Designing a minibinder against an ArsR/SmtB family regulator

The target was an ArsR/SmtB family metalloregulatory transcription factor from Actinomycetes, possibly one domain of the full protein. Its site combined helices with neighbouring strands and loops, and the binder was an 88-residue miniprotein.

Target sequence: MDAPLHRRKAEFFKTLGHPARIRILELLSQRDHAVHELLEQIDIGPSNLSQQLAVLRRHALVVSRRHGNEVLYSLGMPEAARLLEVARSIVEHPDAAGVRLPEADADREHHRPGAPPDGRE

Starting binder: MSAEARSELYELLRDLEGFGELDEPEDEAEEAMRGESLAIAVAQFRRFVRRHLSPAERAELRRVIRRARRRDGGRKEFVYRRILAVLA

This is the structural model for those sequences.
């Protein structure tokens, strides 16, 4: 028997908790993309993109198929598109206007008990 | 070359080397995707070299890459071959 459902959901959200992976899923929710098309829209290097696609594919969030001389990527589950729409509604909700993202690599004020320091720097 | 171009050079080379650090592909589809991504990365590097490197800078970079290749245990051989072909 697999882990309890709430733990499986937590791991799923950890998989989504990467800006490049969110962006890939958003693009694939609109239409299928080849690798070069994703690279035109996402500012990451080709080997980094390969790694992100591999992660998403292992979790069945994207699927791939050969089309001519290139590989096409598609959203693996229509539910992911609906989830992204709901997430957009939550993030853009007027009541959430005060939600702050941690500043990347700059927020190392290290006196908060229980708040991890940002290791990106 | 400018500081911006030097920074771009380092990023291009680091990403190219990243292909040698990936786990084994799980199937033919992942392998094909990696091949396409590598070709794109090599093409980006080729365009950079044509635009920004003088013959002297190209020769110096070839020496640096050859040293790195000799120190490598063979894991990145396919990457170094592609880089050196561009610099030829």
């Amino acid at each position: 028997m697999d882990a309890p459902l709430h733990r499986r959901k937590a791991e799923f959200f950890k998989t989504l908790g990467h800006p490049a992976r969110i962006r890939i899923l958003e693009l694939l929710s609109q239409r299928d993309h080849a690798v070069h098309e994703l690279l035109e829209q996402i500012d990451i290097g080709p080997s980094n993109l390969s790694q992100q696609l591999a992660v998403l594919r292992r979790h069945a969030l994207v699927v791939s198929r050969r089309h001519g001389n290139e590989v096409l990527y598609s959203l693996g589950m229509p539910e992911a598109a609906r989830l992204l729409e709901v997430a957009r509604s939550i993030v853009e909700h007027p009541d959430a206007a005060g939600v702050r993202l941690p500043e990347a690599d700059a927020d190392r004020e290290h006196h908060r008990p229980g708040a991890p320091p940002d290791g990106r720097e | 070359m400018s500081a911006e171009a030097r920074s771009e050079l380092y990023e291009l080379l680091r990403d190219l080397e990243g292909f040698g650090e990936l786990d084994e592909p799980e199937d033919e589809a992942e392998e094909a995707m990696r091949g396409e991504s590598l070709a794109i990365a090599v093409a980006q590097f080729r365009r950079f070299v044509r635009r920004h490197l003088s013959p002297a800078e190209r020769a110096e970079l070839r020496r640096v890459i050859r040293r790195a290749r000799r120190r490598d245990g063979g894991r990145k051989e396919f990457v170094y071959r592609r880089i050196l072909a561009v610099l030829a």

On the target, Gly45 led into a helix bearing Pro46, Ser47, Asn48, Ser50 and, further along, Arg57 and Arg58. Another helix supplied Val35, His36 and Leu39, and a strand supplied Glu70, Val71 and Tyr73. The binder approached with its first two helices and the loop between them.

All structures and binding changes here came from computation, not from laboratory measurement. Each variant was compared with the template, meaning the best design up to that point.

The first edit, M33F, was a predicted loss for binding. Met33, in the binder's second helix, had rested against target Ser50, Leu53 and Tyr73. Phenylalanine kept those neighbours and also reached Val35 and Val71, while binder Glu30 gained a salt bridge to target Arg57. The added contacts did not explain the loss, though a rigid ring may have been awkward to accommodate.

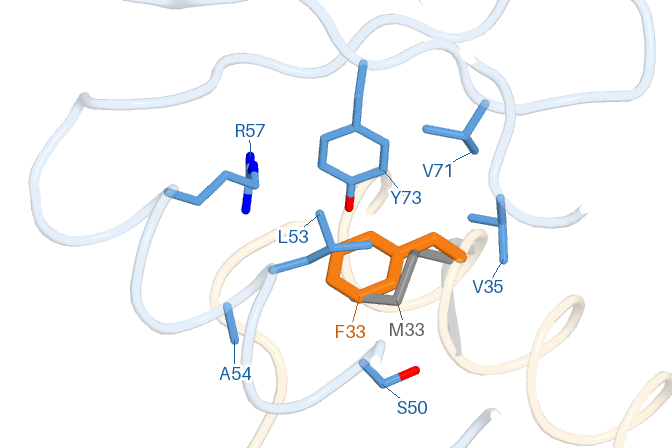
M33F, with the old side chain in gray, the new one in orange, and target residues including Ser50, Leu53 and Tyr73 in blue. These views use one predicted model apiece and draw its polar contacts as dashes; the text counts only contacts that most of the models share.

D15S was flagged as a possible drop in predicted affinity. Asp15, in the binder's first helix, had lain against target Gly45 and Ser47, hydrogen bonding to both the backbone and side chain of Ser47. Serine lost that packing and the bond to the Ser47 side chain, probably for lack of reach and charge.

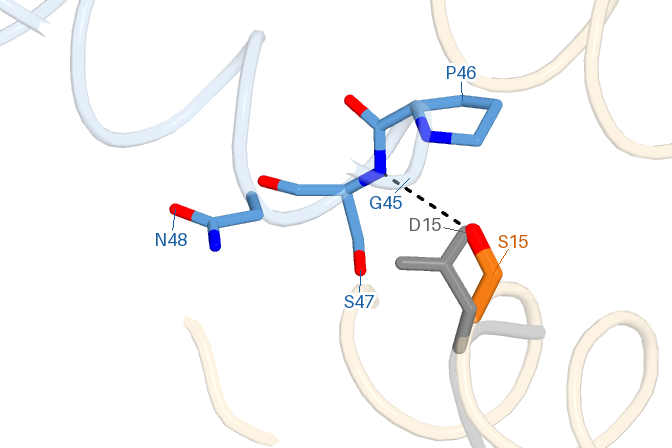
D15S beside target Gly45, Pro46, Ser47 and Asn48.

With S37E, binding fell sharply, according to the model. Ser37, in the binder's second helix, had sat against target Pro46. The variant could not be placed reliably on the target, so its contacts were unknown. A long, charged side chain plausibly found no room there.

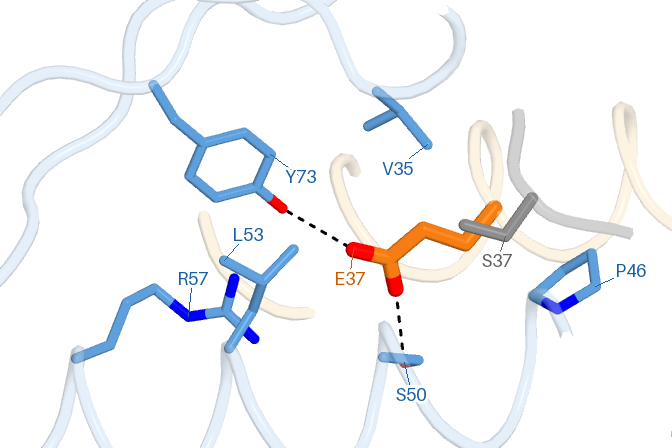
S37E with target Val35, Pro46 and Ser50.

As I read the prediction, E26D was a non-event for binding. Glu26, in the binder's loop, had leaned on target Arg58, whereas the shorter aspartate made no consistent contact. That touch apparently contributed little, and the template stayed unchanged.

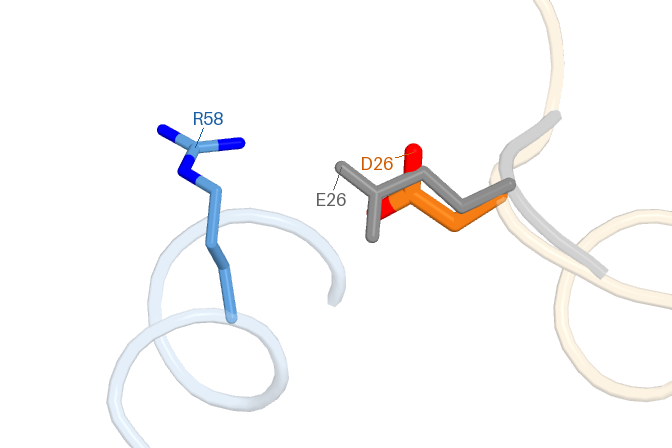
E26D near target Arg58.

A32P raised a flag for a large loss of predicted affinity. Ala32, in the binder's second helix, had only grazed target Arg66 and Val71, and proline grazed just Val71. Further away, binder Asp15 lost its bond to the side chain of target Ser47. Proline cannot donate a backbone hydrogen bond, so it may have disturbed the helix that positioned other interface residues.

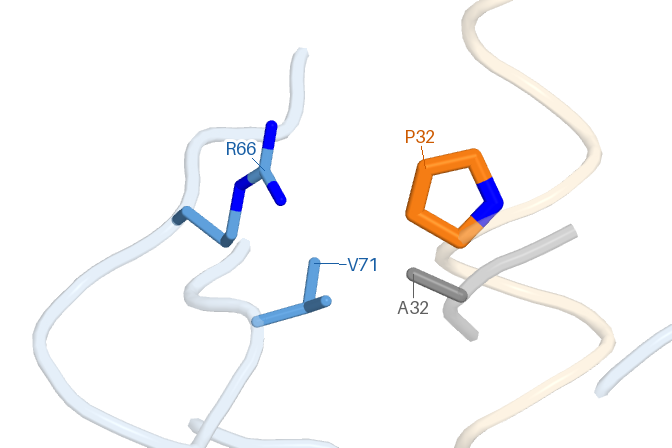
A32P near target Arg66 and Val71.

When E36Y was tried, modelled binding dropped. Glu36, in the binder's second helix, had touched target Val35 and Glu70 and hydrogen bonded to the backbone of Val71. Tyrosine touched all of these and removed the like-charge pairing with Glu70, but gave up the hydrogen bond. That bond seemed to be worth more than relief from the repulsion.

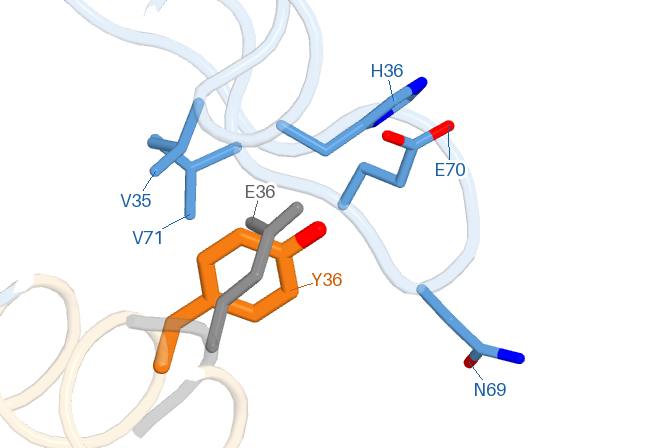
E36Y beside target Val35, Glu70 and Val71.

The next edit, Q44W, came out as a predicted gain for binding. Gln44, further along the binder's second helix, had scarcely reached target Pro46. Tryptophan settled against both Pro46 and Leu39, its broad ring probably covering nonpolar surface that glutamine had left exposed. This variant became the template.

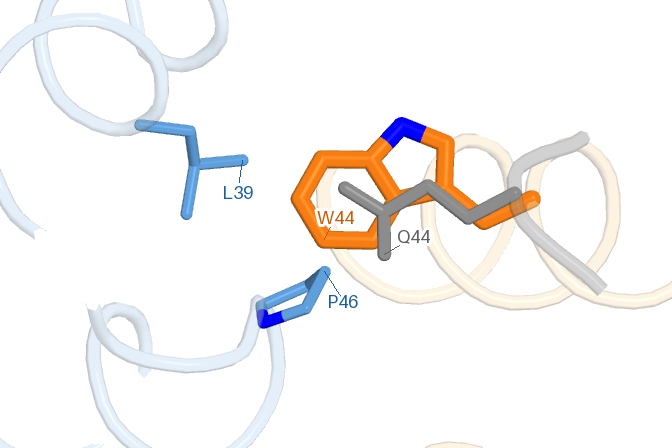
Q44W beside target Leu39 and Pro46.

D15E drew a flag for a steep fall in expected affinity. In the new template, binder Asp15 nestled against target Gly45, Pro46 and Ser47 and bonded to the backbones of Ser47 and Asn48. Glutamate still bonded to Ser47 but lost the bond to Asn48. Exposed backbone NH groups at the start of a helix welcome a carboxylate, and the extra methylene may have misplaced it.

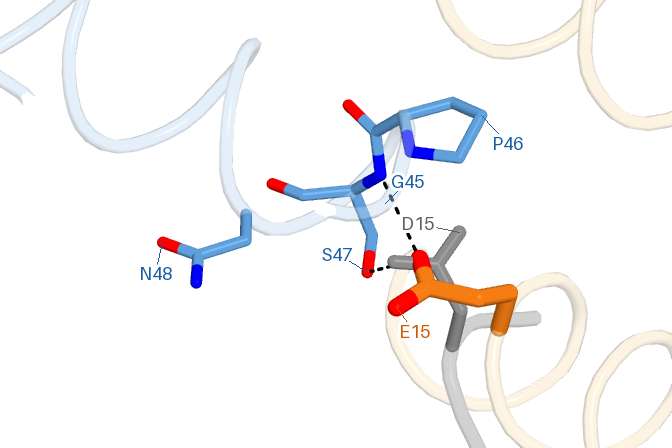
D15E beside target Gly45, Pro46, Ser47 and Asn48.

With D15N, computed binding also dropped heavily. Asparagine kept contact with target Pro46 and a bond from its own backbone to Ser47, but lost the bonds to the Ser47 and Asn48 backbones. New contacts of binder Met33 with target Arg57, and of binder Glu36 with target Val71, did not compensate. Since asparagine matches aspartate in size, the carboxylate itself appeared to matter.

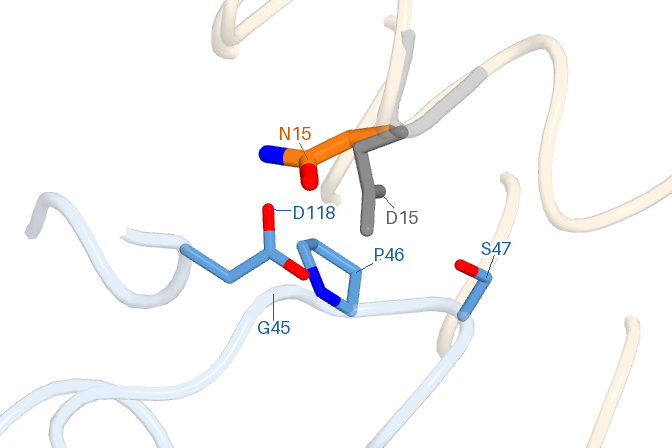
D15N near target Gly45, Pro46 and Ser47, with the old binder superimposed on the new pose.

To my reading, E36I was a predicted loss for binding. Isoleucine touched target Glu70 and Val71 but lost Val35 and the hydrogen bond to the Val71 backbone, while binder Asp15 slipped off target Pro46. As with tyrosine, nonpolar contact seemed a poor substitute for a hydrogen bond to the strand.

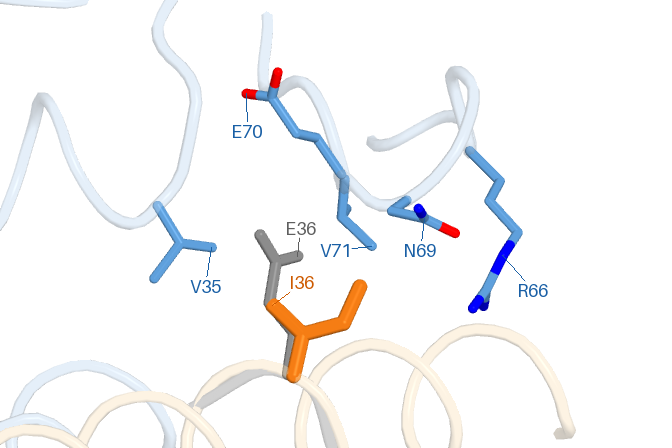
E36I beside target Val35, Glu70 and Val71.

M33Q was flagged as a possible rise in predicted affinity. Binder Met33 had touched target Ser50, Leu53, Ala54 and Tyr73. Glutamine gave up Ala54, added Val35 and Val71, and hydrogen bonded to Ser50. Binder Ser37 also bonded to that serine, and binder Glu26 and Glu30 formed salt bridges with target Arg57. The benefit may have come from this wider settling as much as from the amide. M33Q joined Q44W in the template.

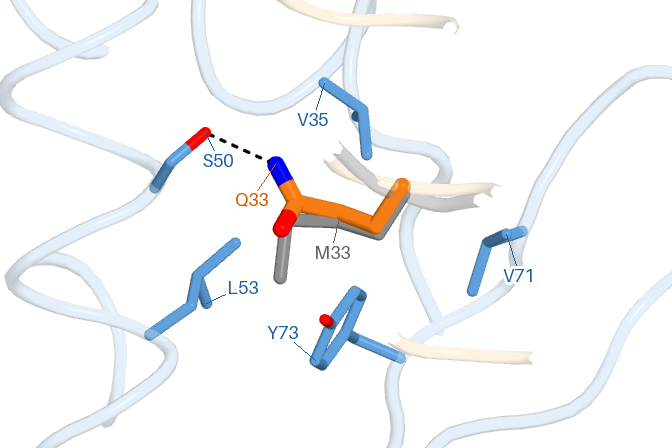
M33Q among target Val35, Ser50, Leu53, Val71 and Tyr73, with the old binder overlaid on the new pose.

D15E was tried again on this template, and modelled binding fell sharply. This time glutamate retained the hydrogen bonds to target Ser47 and Asn48, though it no longer nestled against Ser47. Binder Leu12 and Trp44 also lost contacts around Pro113 in the target's tail. These changes hardly explained so large a fall, and they showed that the missing Asn48 bond had not been glutamate's only problem.

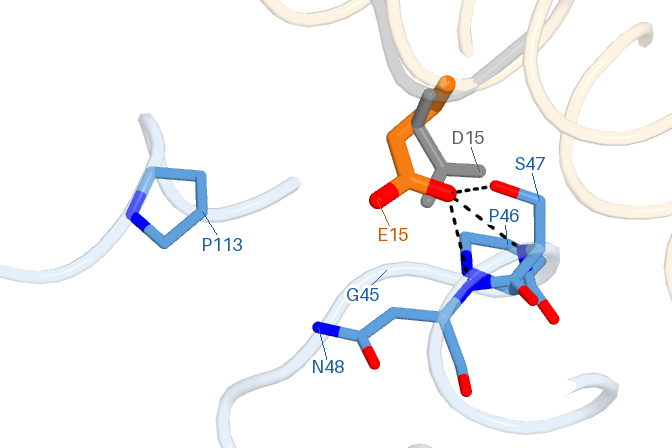
D15E with target Gly45, Pro46, Ser47, Asn48 and Pro113.

I took S37A to be neutral for predicted binding. Alanine stayed against target Pro46 but could not make serine's hydrogen bond to Ser50, and binder Arg47 lost a contact with target Pro116. Small size therefore seemed more important than the hydroxyl. The template kept Ser37.

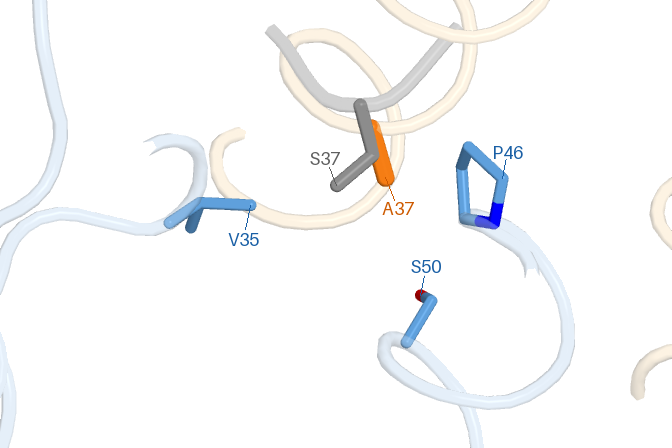
S37A beside target Val35, Pro46 and Ser50.

F19I carried a flag for a large drop in computed affinity. Phe19, in the binder's first helix, had covered target Pro46 and Ser47. Isoleucine lost Pro46, although its backbone and that of binder Gly18 bonded to Ser47. Binder Asp15 lost its bond to the Ser47 side chain, and binder Gln33 left target Leu53. Aromatic rings stack well on proline, and a branched aliphatic group probably could not reproduce that fit.

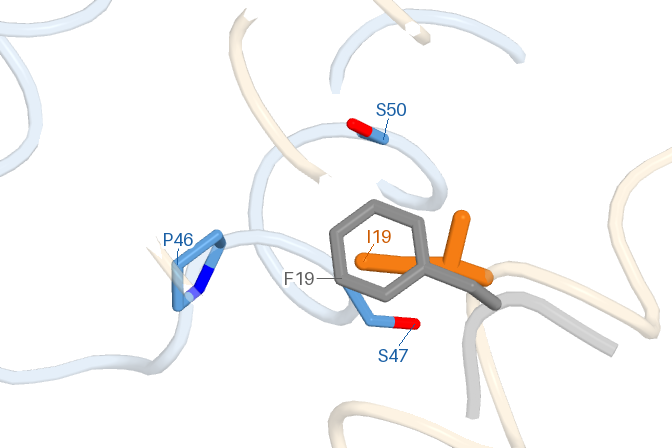
F19I beside target Pro46, Ser47 and Ser50.

With S37V, binding dropped steeply in the model. Valine touched target Val35, Pro46 and Ser50 but lost the hydrogen bond, and the whole pose shifted. Binder Glu26 and Glu30 picked up target Arg58, while binder Asp15 lost its bond to the Asn48 backbone. Since alanine had managed without the hydroxyl, valine's bulk was the likelier cause.

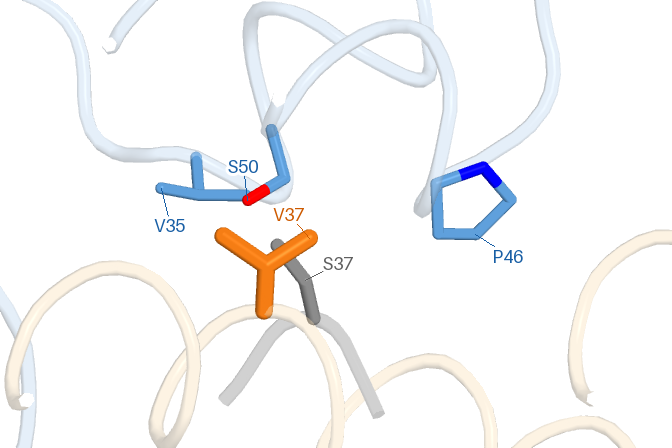
S37V beside target Val35, Pro46 and Ser50.

As I saw it, E26Y was a loss for predicted binding. Binder Glu26 now formed a salt bridge with target Arg57, whereas tyrosine only brushed Arg58. Binder Glu30 switched its bridge from Arg57 to Arg58, binder Arg34 came close to the like-charged Arg58, and binder Ser37 lost its bond to target Ser50. Together with the earlier, harmless aspartate, this suggested that negative charge suited the position.

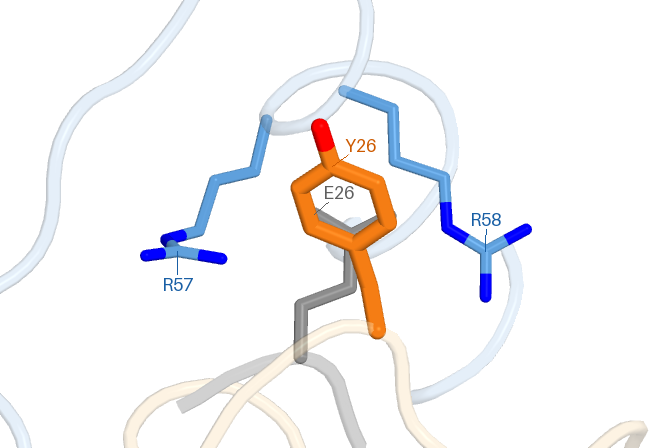
E26Y near target Arg57 and Arg58.

Q33G was flagged as a possible gain in modelled affinity. Binder Gln33 had touched target Val35, Ser50, Leu53, Val71 and Tyr73 and bonded to Ser50, whereas glycine merely skimmed Val35, Val71 and Tyr73. Contacts with target Pro113 also vanished, but binder Glu30 now lay against target Arg57, and binder Glu36 against target Val71. Removing the side chain may have let the helix seat better, so glutamine's hydrogen bond was apparently dispensable. The edit was kept.

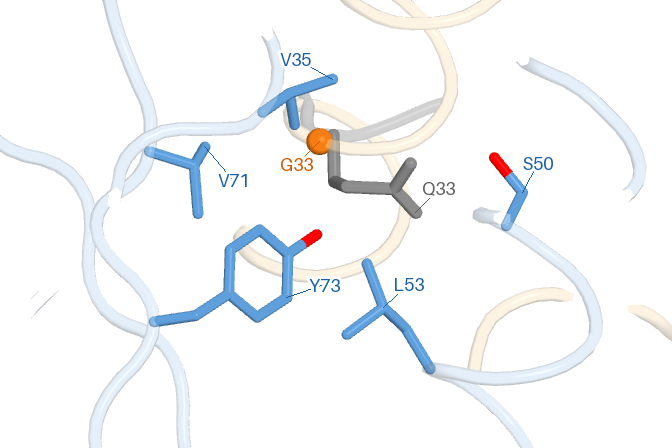
Q33G among target Val35, Ser50, Leu53, Val71 and Tyr73.

That variant was the best overall, differing from the start by M33G+Q44W. Its predicted binding was far better than the starting design's, and its interface was modelled with confidence.

Final binder: MSAEARSELYELLRDLEGFGELDEPEDEAEEAGRGESLAIAVAWFRRFVRRHLSPAERAELRRVIRRARRRDGGRKEFVYRRILAVLA

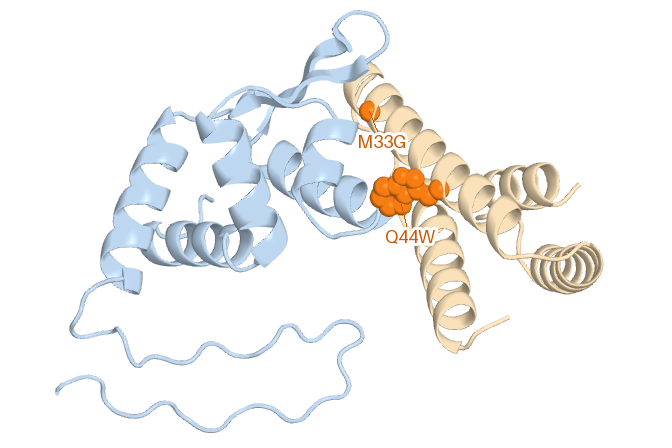
The final complex, with the target in pale blue, the binder in pale orange and the changed positions as orange spheres.

The predictions favored a binder built around the start of the target helix at Pro46. Binder position 15 wanted aspartate, bonding to target Ser47 and Asn48; serine did worse, and asparagine and glutamate much worse. Aromatic rings suited binder positions 19 and 44, with phenylalanine and tryptophan both against target Pro46. Binder position 37, facing the same proline, needed to stay as small as serine or alanine. Binder Ile40 and Ala41 added nonpolar contact with target Leu39 and Pro46 respectively, but were never varied.

Elsewhere, the predictions favored glutamate at binder position 36, bonding to the target Val71 backbone despite nearby Glu70. They also favored an acidic patch facing target Arg57, supplied by binder Glu26, Asp27 and Glu30, though only position 26 was tested. At binder position 33, glycine did best, and glutamine also improved on methionine. The things to avoid were large hydrophobic groups at 33, bulk at 37, isoleucine at 19, tyrosine at 26, tyrosine or isoleucine at 36, and proline at 32 within the second helix.